The target is a four helix bundle protein from Bacteroidota.

Target sequence: MASIECVEDLQVWQLARDLSFYVKKLTLKGPFLKHFKFSSQITSAAGSTMDNVAEGFERDGNKEFINFLNIAKGSNGEVRSQSYRALDWNYISAEEHEKVLVLTEKLKFKLQGLIRTLKNSGGKGYK

Starting nanobody, numbered sequentially along the chain: EVQLVESGGGVVQPGGSLRLSCAASGFTVSNSLMYWYRQAAGIERELIARIMTDGSTRYVDSVKGRFTISRDNSENTMYLQMNSLRAEDTGLYYCAAALIDTGDTSGDPYWGQGTLVTVSS

This is the structural model for those sequences.
Amino acid sequence: MASIECVEDLQVWQLARDLSFYVKKLTLKGPFLKHFKFSSQITSAAGSTMDNVAEGFERDGNKEFINFLNIAKGSNGEVRSQSYRALDWNYISAEEHEKVLVLTEKLKFKLQGLIRTLKNSGGKGYK
Amino acid sequence: EVQLVESGGGVVQPGGSLRLSCAASGFTVSNSLMYWYRQAAGIERELIARIMTDGSTRYVDSVKGRFTISRDNSENTMYLQMNSLRAEDTGLYYCAAALIDTGDTSGDPYWGQGTLVTVSS
Repeated sequence: MASIECVEDLQVWQLARDLSFYVKKLTLKGPFLKHFKFSSQITSAAGSTMDNVAEGFERDGNKEFINFLNIAKGSNGEVRSQSYRALDWNYISAEEHEKVLVLTEKLKFKLQGLIRTLKNSGGKGYK
Repeated sequence: EVQLVESGGGVVQPGGSLRLSCAASGFTVSNSLMYWYRQAAGIERELIARIMTDGSTRYVDSVKGRFTISRDNSENTMYLQMNSLRAEDTGLYYCAAALIDTGDTSGDPYWGQGTLVTVSS
């Protein structure tokens, strides 16, 4: 992008928001809802993905941003891993699980791309 | 434009084999989650196989050991090898793709038109 002025301009933040929203939607169904500890864990991991992108963006310097983007990437991986348990426990359908896999794969791809861009930046980069 | 074109369907006897192809254009199969679905008459479309960007696969239990999903990145084509076919495998087979490297954040797949497989004696 030619101009990134706020966190909402970042594709990685937009994808993380979509992931968080979708995960929350899934947790509101029947047996998933009743498993409070697990639903809390997966919504926290999805939210952490989103929040770490935002925190890294607001801090000074590319190294700090990269550090928070790597944390976000880890939280995204947690969501993906937890979604297999949700599938295995019949809390979500195969189709719902495939959508989580798509969203987490897209987010991973975009996070990796942004990290590469920041590592290759010699000057002020994005931050 | 994104397009998926299935081919290779036909009539086959029980125990026979078919290989379905899904030729992709407008995107790269290696950068997508690729799916095979089937639809028997009067039944909802069923996911039967998926291959991820890293090559890992998933199959529904009814086809495990008989069907193999694969892709050829040089031909930008996904395949479904179907062996030991049974009457209950009869149906319309669709390929689908969820693109990873686009700006679209919806996660909704693109669909092919389908190719008919009939298993009859």

All structures and effects on binding here are computed estimates, and none has been tested in the lab.

If M52L, R58M and G103W are applied to the starting nanobody, our first reference, binding is predicted to go down. In CDR2, Arg58 forms a salt bridge with the target's Glu98 and a hydrogen bond with its His97, and methionine can replace neither. Met52 in CDR2 and Gly103 in CDR3 only graze the target. That makes the lost arginine a plausible cause, but this mutant cannot be placed reliably on the target, and any of its mutations could contribute.

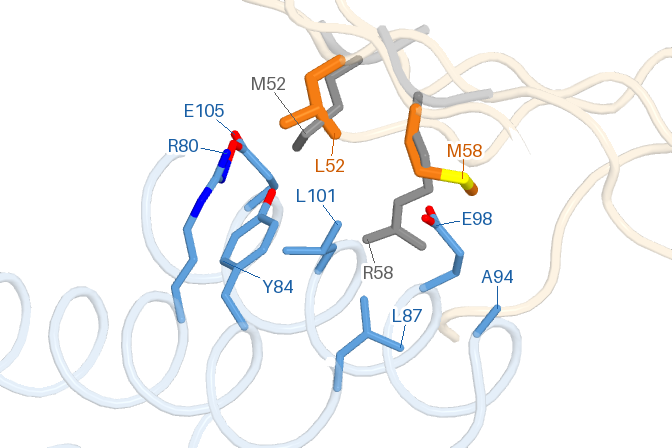
R58M and M52L near the target's Arg80, Glu98, Leu101 and Glu105, with old side chains in gray, new ones in orange and target residues in blue. These views use one predicted model apiece and draw its polar contacts as dashes; the text goes by what most predictions agree on, which may be fewer bonds.

Incorporating R58I and D101Y is expected to reduce affinity sharply. Isoleucine again removes the charge that pairs with the target's Glu98, while in CDR3 a large ring replaces the aspartate resting against the target's Phe109. Two aromatic rings might seem a natural match, but there is no dependable structure to show them meeting.

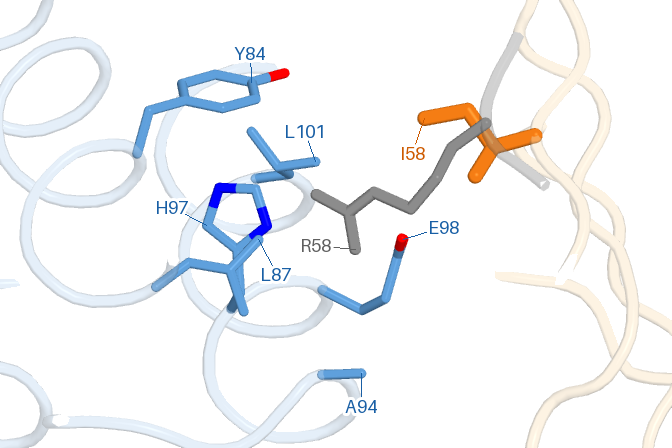
R58I beside the target's Ala94, His97 and Glu98.

Next is L99W, and predicted affinity is much worse. The binder's Leu99, in CDR3, hydrogen bonds to the target's Lys106 through the backbone, so a bigger side chain has no obvious way to improve that contact. The mutant's placement is uncertain, but tryptophan may be too bulky for the loop to keep its shape.

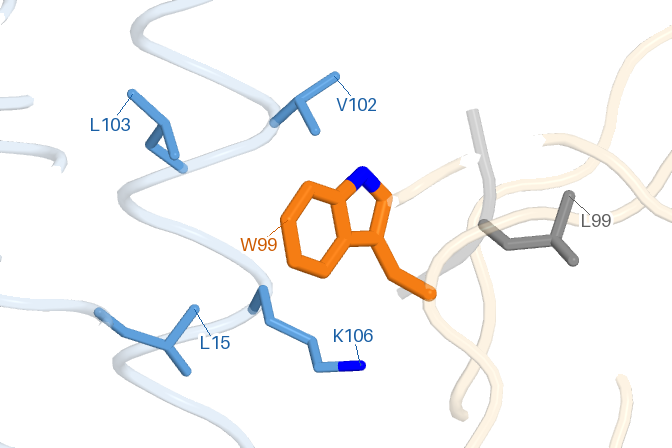
L99W with the target's Leu15, Val102, Leu103 and Lys106.

If the binder takes on Y35F and R50K, modeled binding drops steeply. Both original residues lie against the target's Glu98: Tyr35 in CDR1 gives it a hydrogen bond, and Arg50 in CDR2 a salt bridge. Phenylalanine lacks the hydroxyl, and lysine keeps the charge but loses arginine's reach and flat, branched tip. These conservative swaps suggest that geometry matters around this glutamate, though their effects cannot be separated.

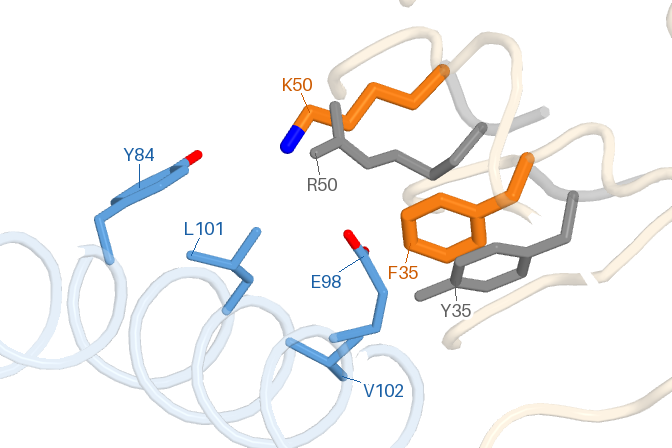
R50K and Y35F around the target's Glu98, with Tyr84, Leu101 and Val102 nearby.

Combining R50H with T102Y is predicted to cut affinity heavily. Histidine is short and mostly neutral, a poor substitute in Arg50's salt bridge to the target's Glu98. In CDR3, tyrosine puts a bulky ring where Thr102 hydrogen bonds to the target's Lys106. Two polar contacts are at risk together, and no trustworthy binding arrangement emerges.

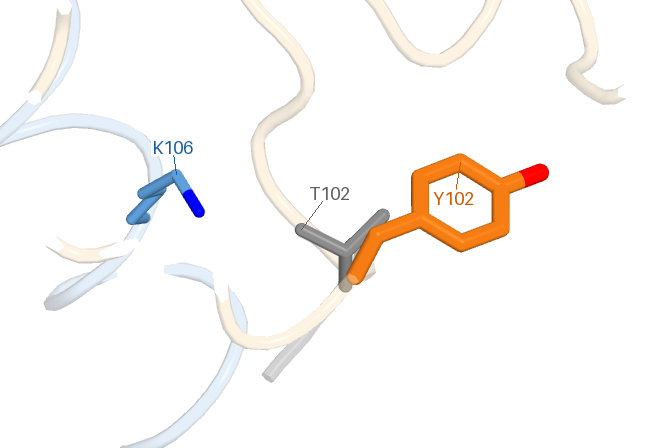
T102Y near the target's Lys106, with the mutant laid onto the reference's pose.

With R50N alone, computed affinity worsens. Asparagine can form hydrogen bonds, but it is uncharged and much shorter than arginine. Although its own contacts are unresolved, this single mutation shows that Arg50 matters in the predictions, most likely through its pairing with the target's Glu98.

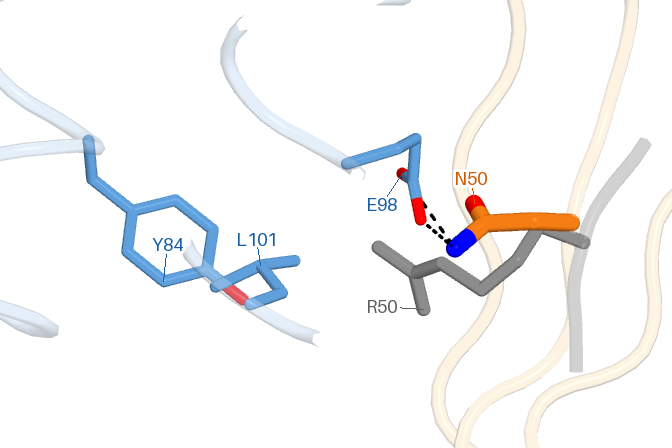
R50N with the target's Tyr84, Glu98 and Leu101.

If T102D is applied, binding is expected to go up. Threonine's hydrogen bond to the target's Lys106 becomes a salt bridge, and the framework residue Leu47 picks up a contact with the target's Glu95. Aspartate is close to threonine in size, so it probably adds attraction to the lysine without crowding the loop. This mutant becomes the reference.

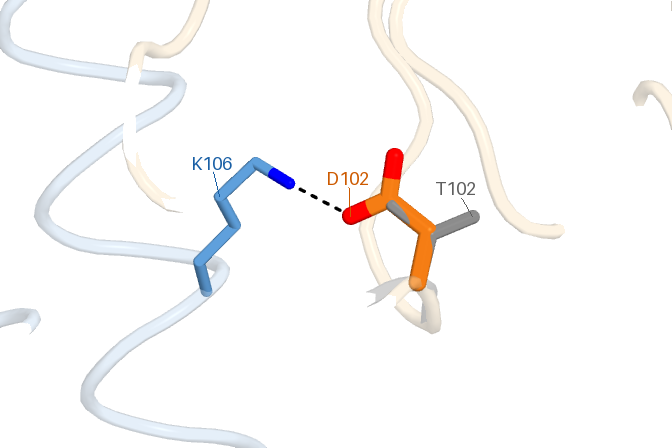
T102D beside the target's Lys106.

Adding R58H and D101L greatly reduces predicted affinity. In the new reference, Arg58 leans on and hydrogen bonds to the target's His97 while pairing with its Glu98. The binder's Asp101 touches the target's Phe109 and now also forms a salt bridge with its Lys110. The mutant has no reliable structure, but neither replacement is likely to preserve those charge pairs.

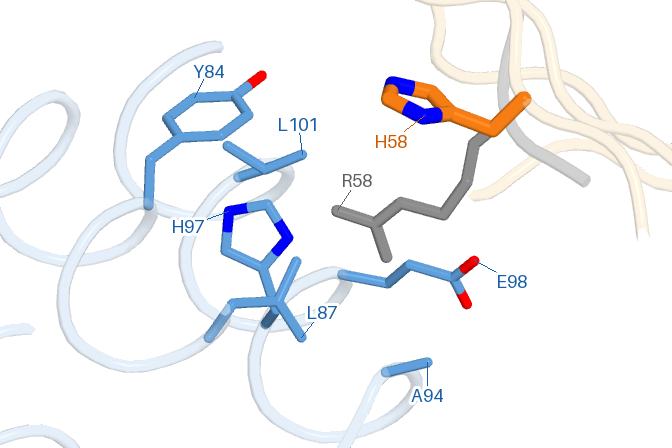
R58H, from the double mutant, near the target's Ala94, His97 and Glu98.

For R58H by itself, modeled affinity is worse. Histidine makes no lasting contact with the target, so arginine's links to His97 and Glu98 there go unreplaced, and the binder's Leu47 loses touch with the target's Glu95. The drop is smaller than in the double mutant, which suggests that D101L does harm of its own in that pairing.

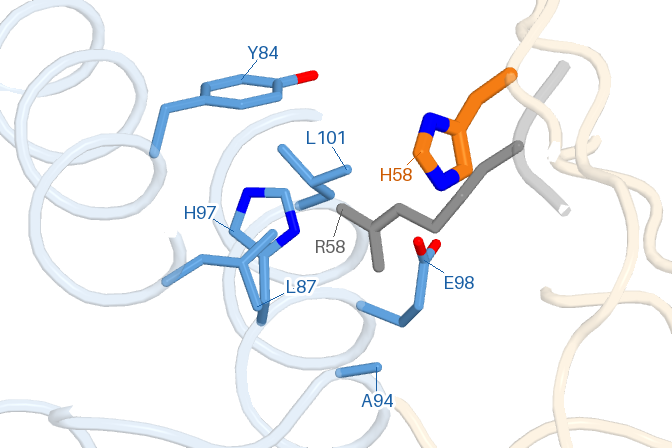
R58H alone, with the target's Ala94, His97 and Glu98.

If R58Q, D102G and G107K go in together, binding is predicted to fall a long way. The first two remove salt bridges to the target's Glu98 and Lys106. The third puts a long, positive side chain in CDR3 where glycine skims the target's Val102, Leu103 and Lys106, inviting both crowding and repulsion. Without a settled structure, all three remain suspects.

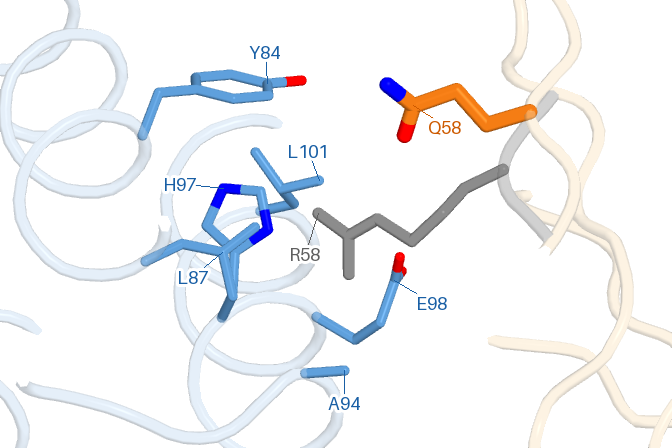
R58Q near the target's Tyr84, His97 and Glu98.

Incorporating L99P, D104S and G107A, all in CDR3, is expected to boost affinity. Ala107 nestles against the target's Val102 and Leu103, hydrophobic residues that suit a methyl group and that glycine hardly reached. Ser104 retains the backbone hydrogen bond to the target's Lys106. Pro99 gives up its counterpart, but the binder's Ser106 gains one, and its Gly103 and Thr105 now engage the target's Gln11.

There are costs: the binder's Asp101 and Asp108 lose their salt bridges to the target's Lys110 and Lys99, and Thr105 loses its hydrogen bond to the target's Asp18. A closer fit, perhaps with a loop stiffened by proline, may outweigh them. The three mutations share the credit and join T102D in the reference.

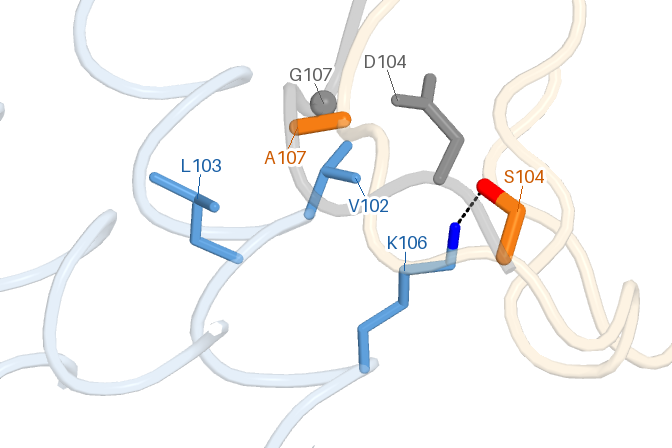
G107A and D104S beside the target's Val102, Leu103 and Lys106.

Next come T53R, I100Y and G103E, and computed affinity is far worse. Ile100 in CDR3 fits against the target's Glu105, Lys106 and Phe109, where tyrosine may be too large. The binder's Gly103 makes a backbone hydrogen bond to the target's Gln11, which an added side chain could disturb. Arginine at CDR2 position 53 could in principle pair with the nearby Glu105 of the target, but the mutant's position is too uncertain to tell.

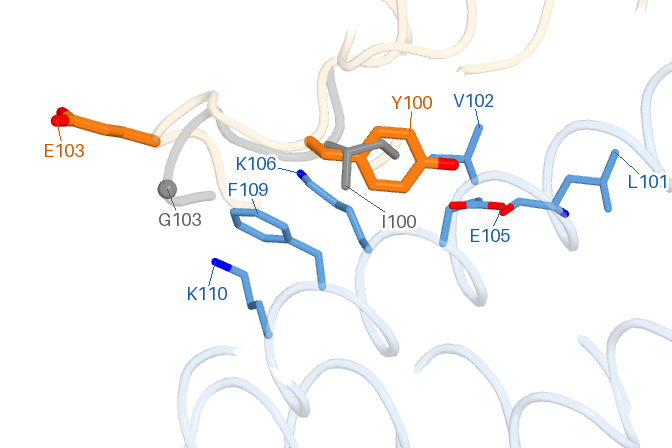
I100Y and G103E laid onto the reference's pose, with the target's Glu105, Lys106, Phe109 and Lys110.

If A98V and D102E are made in CDR3, predicted binding goes down sharply. Locally, little looks amiss: Val98 touches the target's Val102 as alanine did, and the binder's Glu102 keeps the salt bridge to Lys106 while adding a backbone hydrogen bond to Lys110. Thr53 also gains a hydrogen bond to the target's Glu105.

The losses lie elsewhere. Tyr35 no longer hydrogen bonds to the target's Glu98, and the binder's Leu33 and Met52 come away from Leu101 and Glu105, respectively. The extra bulk of one or both mutations may be nudging the binder out of position.

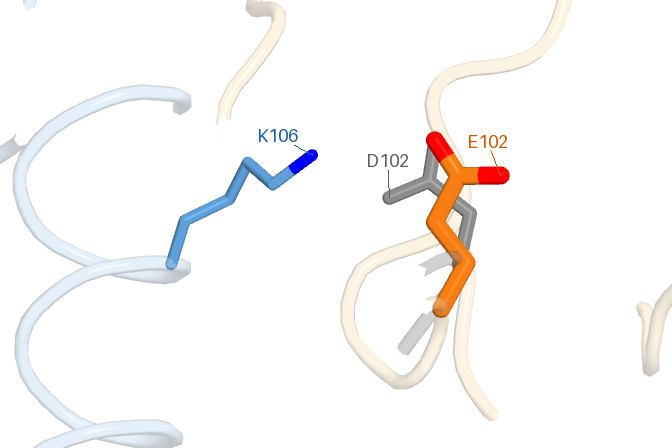
D102E next to the target's Lys106.

Introducing R50Y and R58N is expected to reduce affinity severely. Both arginines form salt bridges with the target's Glu98, and both replacements are neutral. No convincing complex is predicted, plausibly because the glutamate is left without either positive partner.

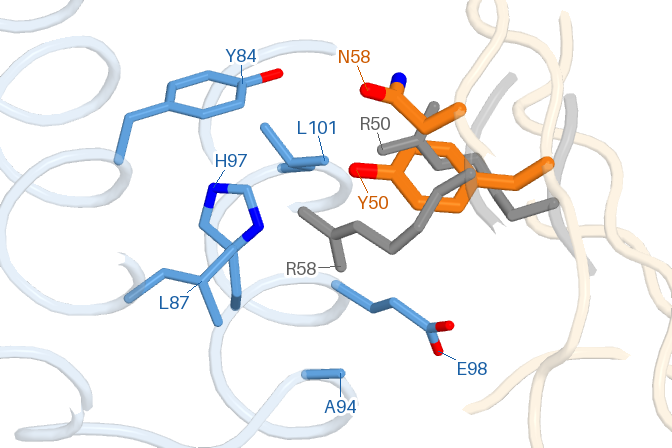
R50Y and R58N around the target's His97, Glu98 and Leu101.

With M52R, modeled affinity worsens greatly. Met52 lies against the target's Glu105 in the reference, so a positive charge might look attractive here. Instead, arginine hydrogen bonds to the target's Tyr84 and ends up close to its Arg80, while the binder's Leu33 loses contact with Leu101. Repulsion between the arginines probably helps outweigh the gains, which include a hydrogen bond from Thr53 to the target's Glu105 and a restored salt bridge from Asp108 to its Lys99.

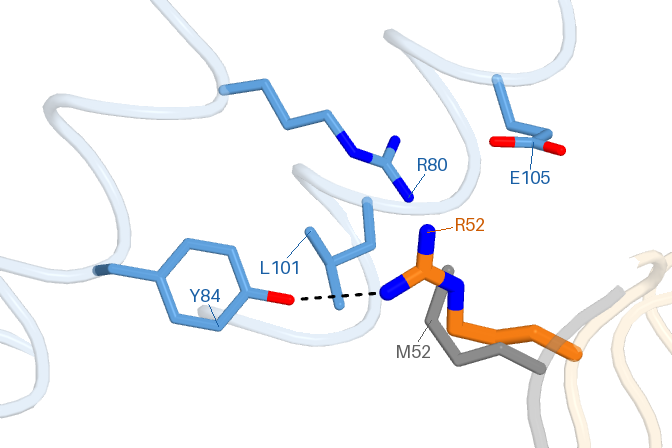
M52R among the target's Arg80, Tyr84, Leu101 and Glu105.

If Y35G is applied, binding is predicted to go down. Tyrosine both presses against the target's Glu98 and hydrogen bonds to it, whereas glycine has no side chain and holds no stable contact. No other contacts change, so the missing ring and hydroxyl are the simplest explanation.

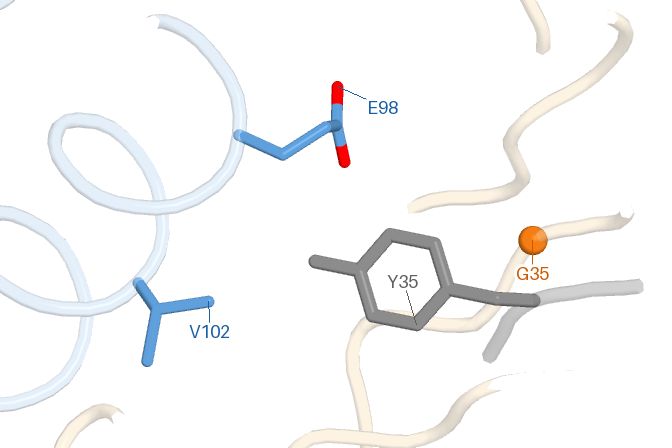
Y35G with the target's Glu98 and Val102.

Incorporating G103L and S106A lowers computed affinity by a wide margin. The binder's Gly103 and Ser106 make backbone hydrogen bonds to the target's Gln11 and Lys106. Such bonds could survive a change of side chain, so the contacts alone do not explain the result. The mutant's placement is unclear, but the loop's shape may depend on glycine's flexibility or serine's hydroxyl.

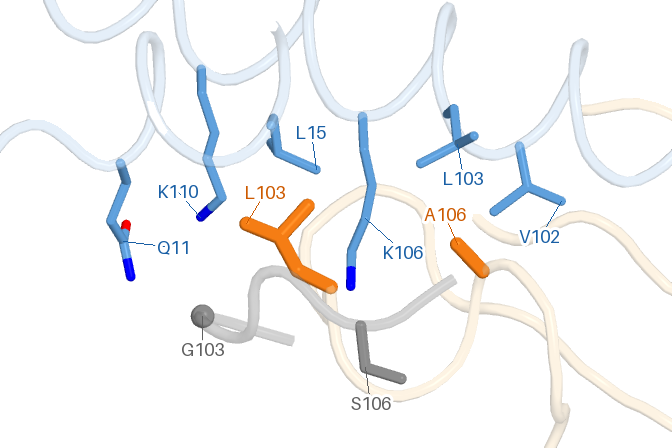
G103L and S106A laid onto the reference's pose, near the target's Gln11, Leu15, Leu103 and Lys106.

With L33F and R58Y, predicted affinity improves. Phe33 in CDR1 covers the same target residues as leucine, Leu101, Val102 and Glu105, with a broader surface. Tyr58 gives up the salt bridge to the target's Glu98 and settles against its Ala94. Meanwhile, Thr53 gains a hydrogen bond to the target's Glu105 as Met52 loses contact with it.

Every other mutant lacking Arg58 fares worse than its reference. Tyrosine may compensate through its new contact while Arg50 still pairs with the glutamate, or Phe33 may more than cover a loss at position 58. Both mutations are kept.

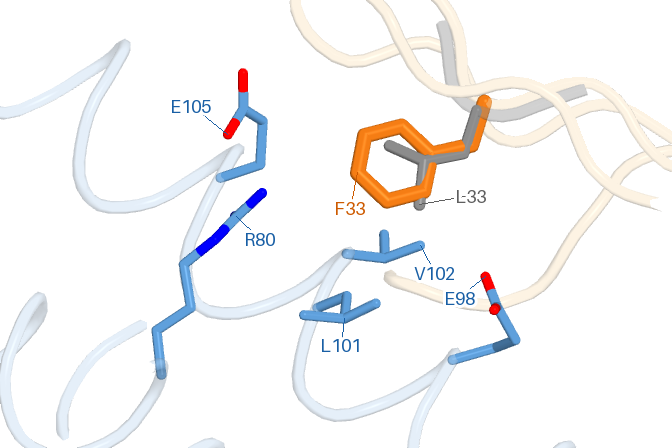
L33F beside the target's Leu101, Val102 and Glu105.

The best design of the series carries L33F, R58Y, L99P, T102D, D104S and G107A. It is predicted to bind far better than the starting nanobody, and its interface is modeled with confidence.

Final sequence: EVQLVESGGGVVQPGGSLRLSCAASGFTVSNSFMYWYRQAAGIERELIARIMTDGSTYYVDSVKGRFTISRDNSENTMYLQMNSLRAEDTGLYYCAAAPIDDGSTSADPYWGQGTLVTVSS

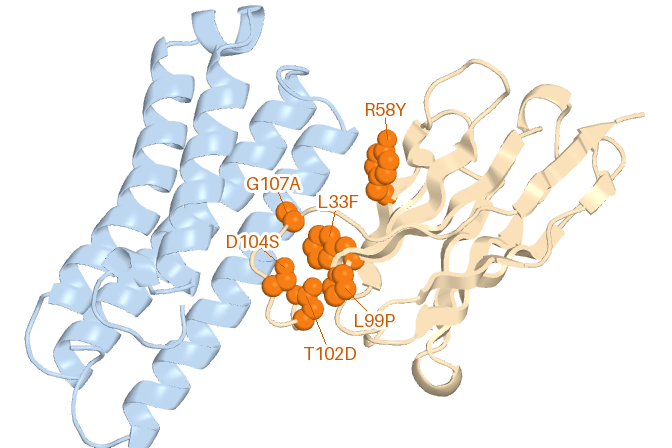
The whole final complex, with the target in pale blue, the binder in pale orange and side chains that differ from the start as orange spheres.

So what does this target want from a binder? The predictions favor well-matched partners for two of its charged helical residues. For the target's Glu98, that means arginine at binder position 50 and tyrosine at 35. For its Lys106, it means a short, acidic aspartate at 102, supported by backbone hydrogen bonds from Ser104 and Ser106.

Around these anchors, the predictions favor closely fitted nonpolar contacts: Phe33 over the target's Leu101 and Val102, Ile100 against its Phe109, and small alanines at 98 and 107 facing its Val102. Position 58 can hold arginine or, at least alongside Phe33, tyrosine. CDR3 does best with Pro99, Ser104 and Ala107 as a set, and with Asp101 and Gly103 left in place.

The changes to avoid, by these estimates, are removing Arg50 or Tyr35, dropping Arg58 with no contact to replace it, and putting a positive charge at 52 near the target's Arg80. Large new side chains in CDR3 also repeatedly accompany weaker predicted binding, though only L99W is tested alone.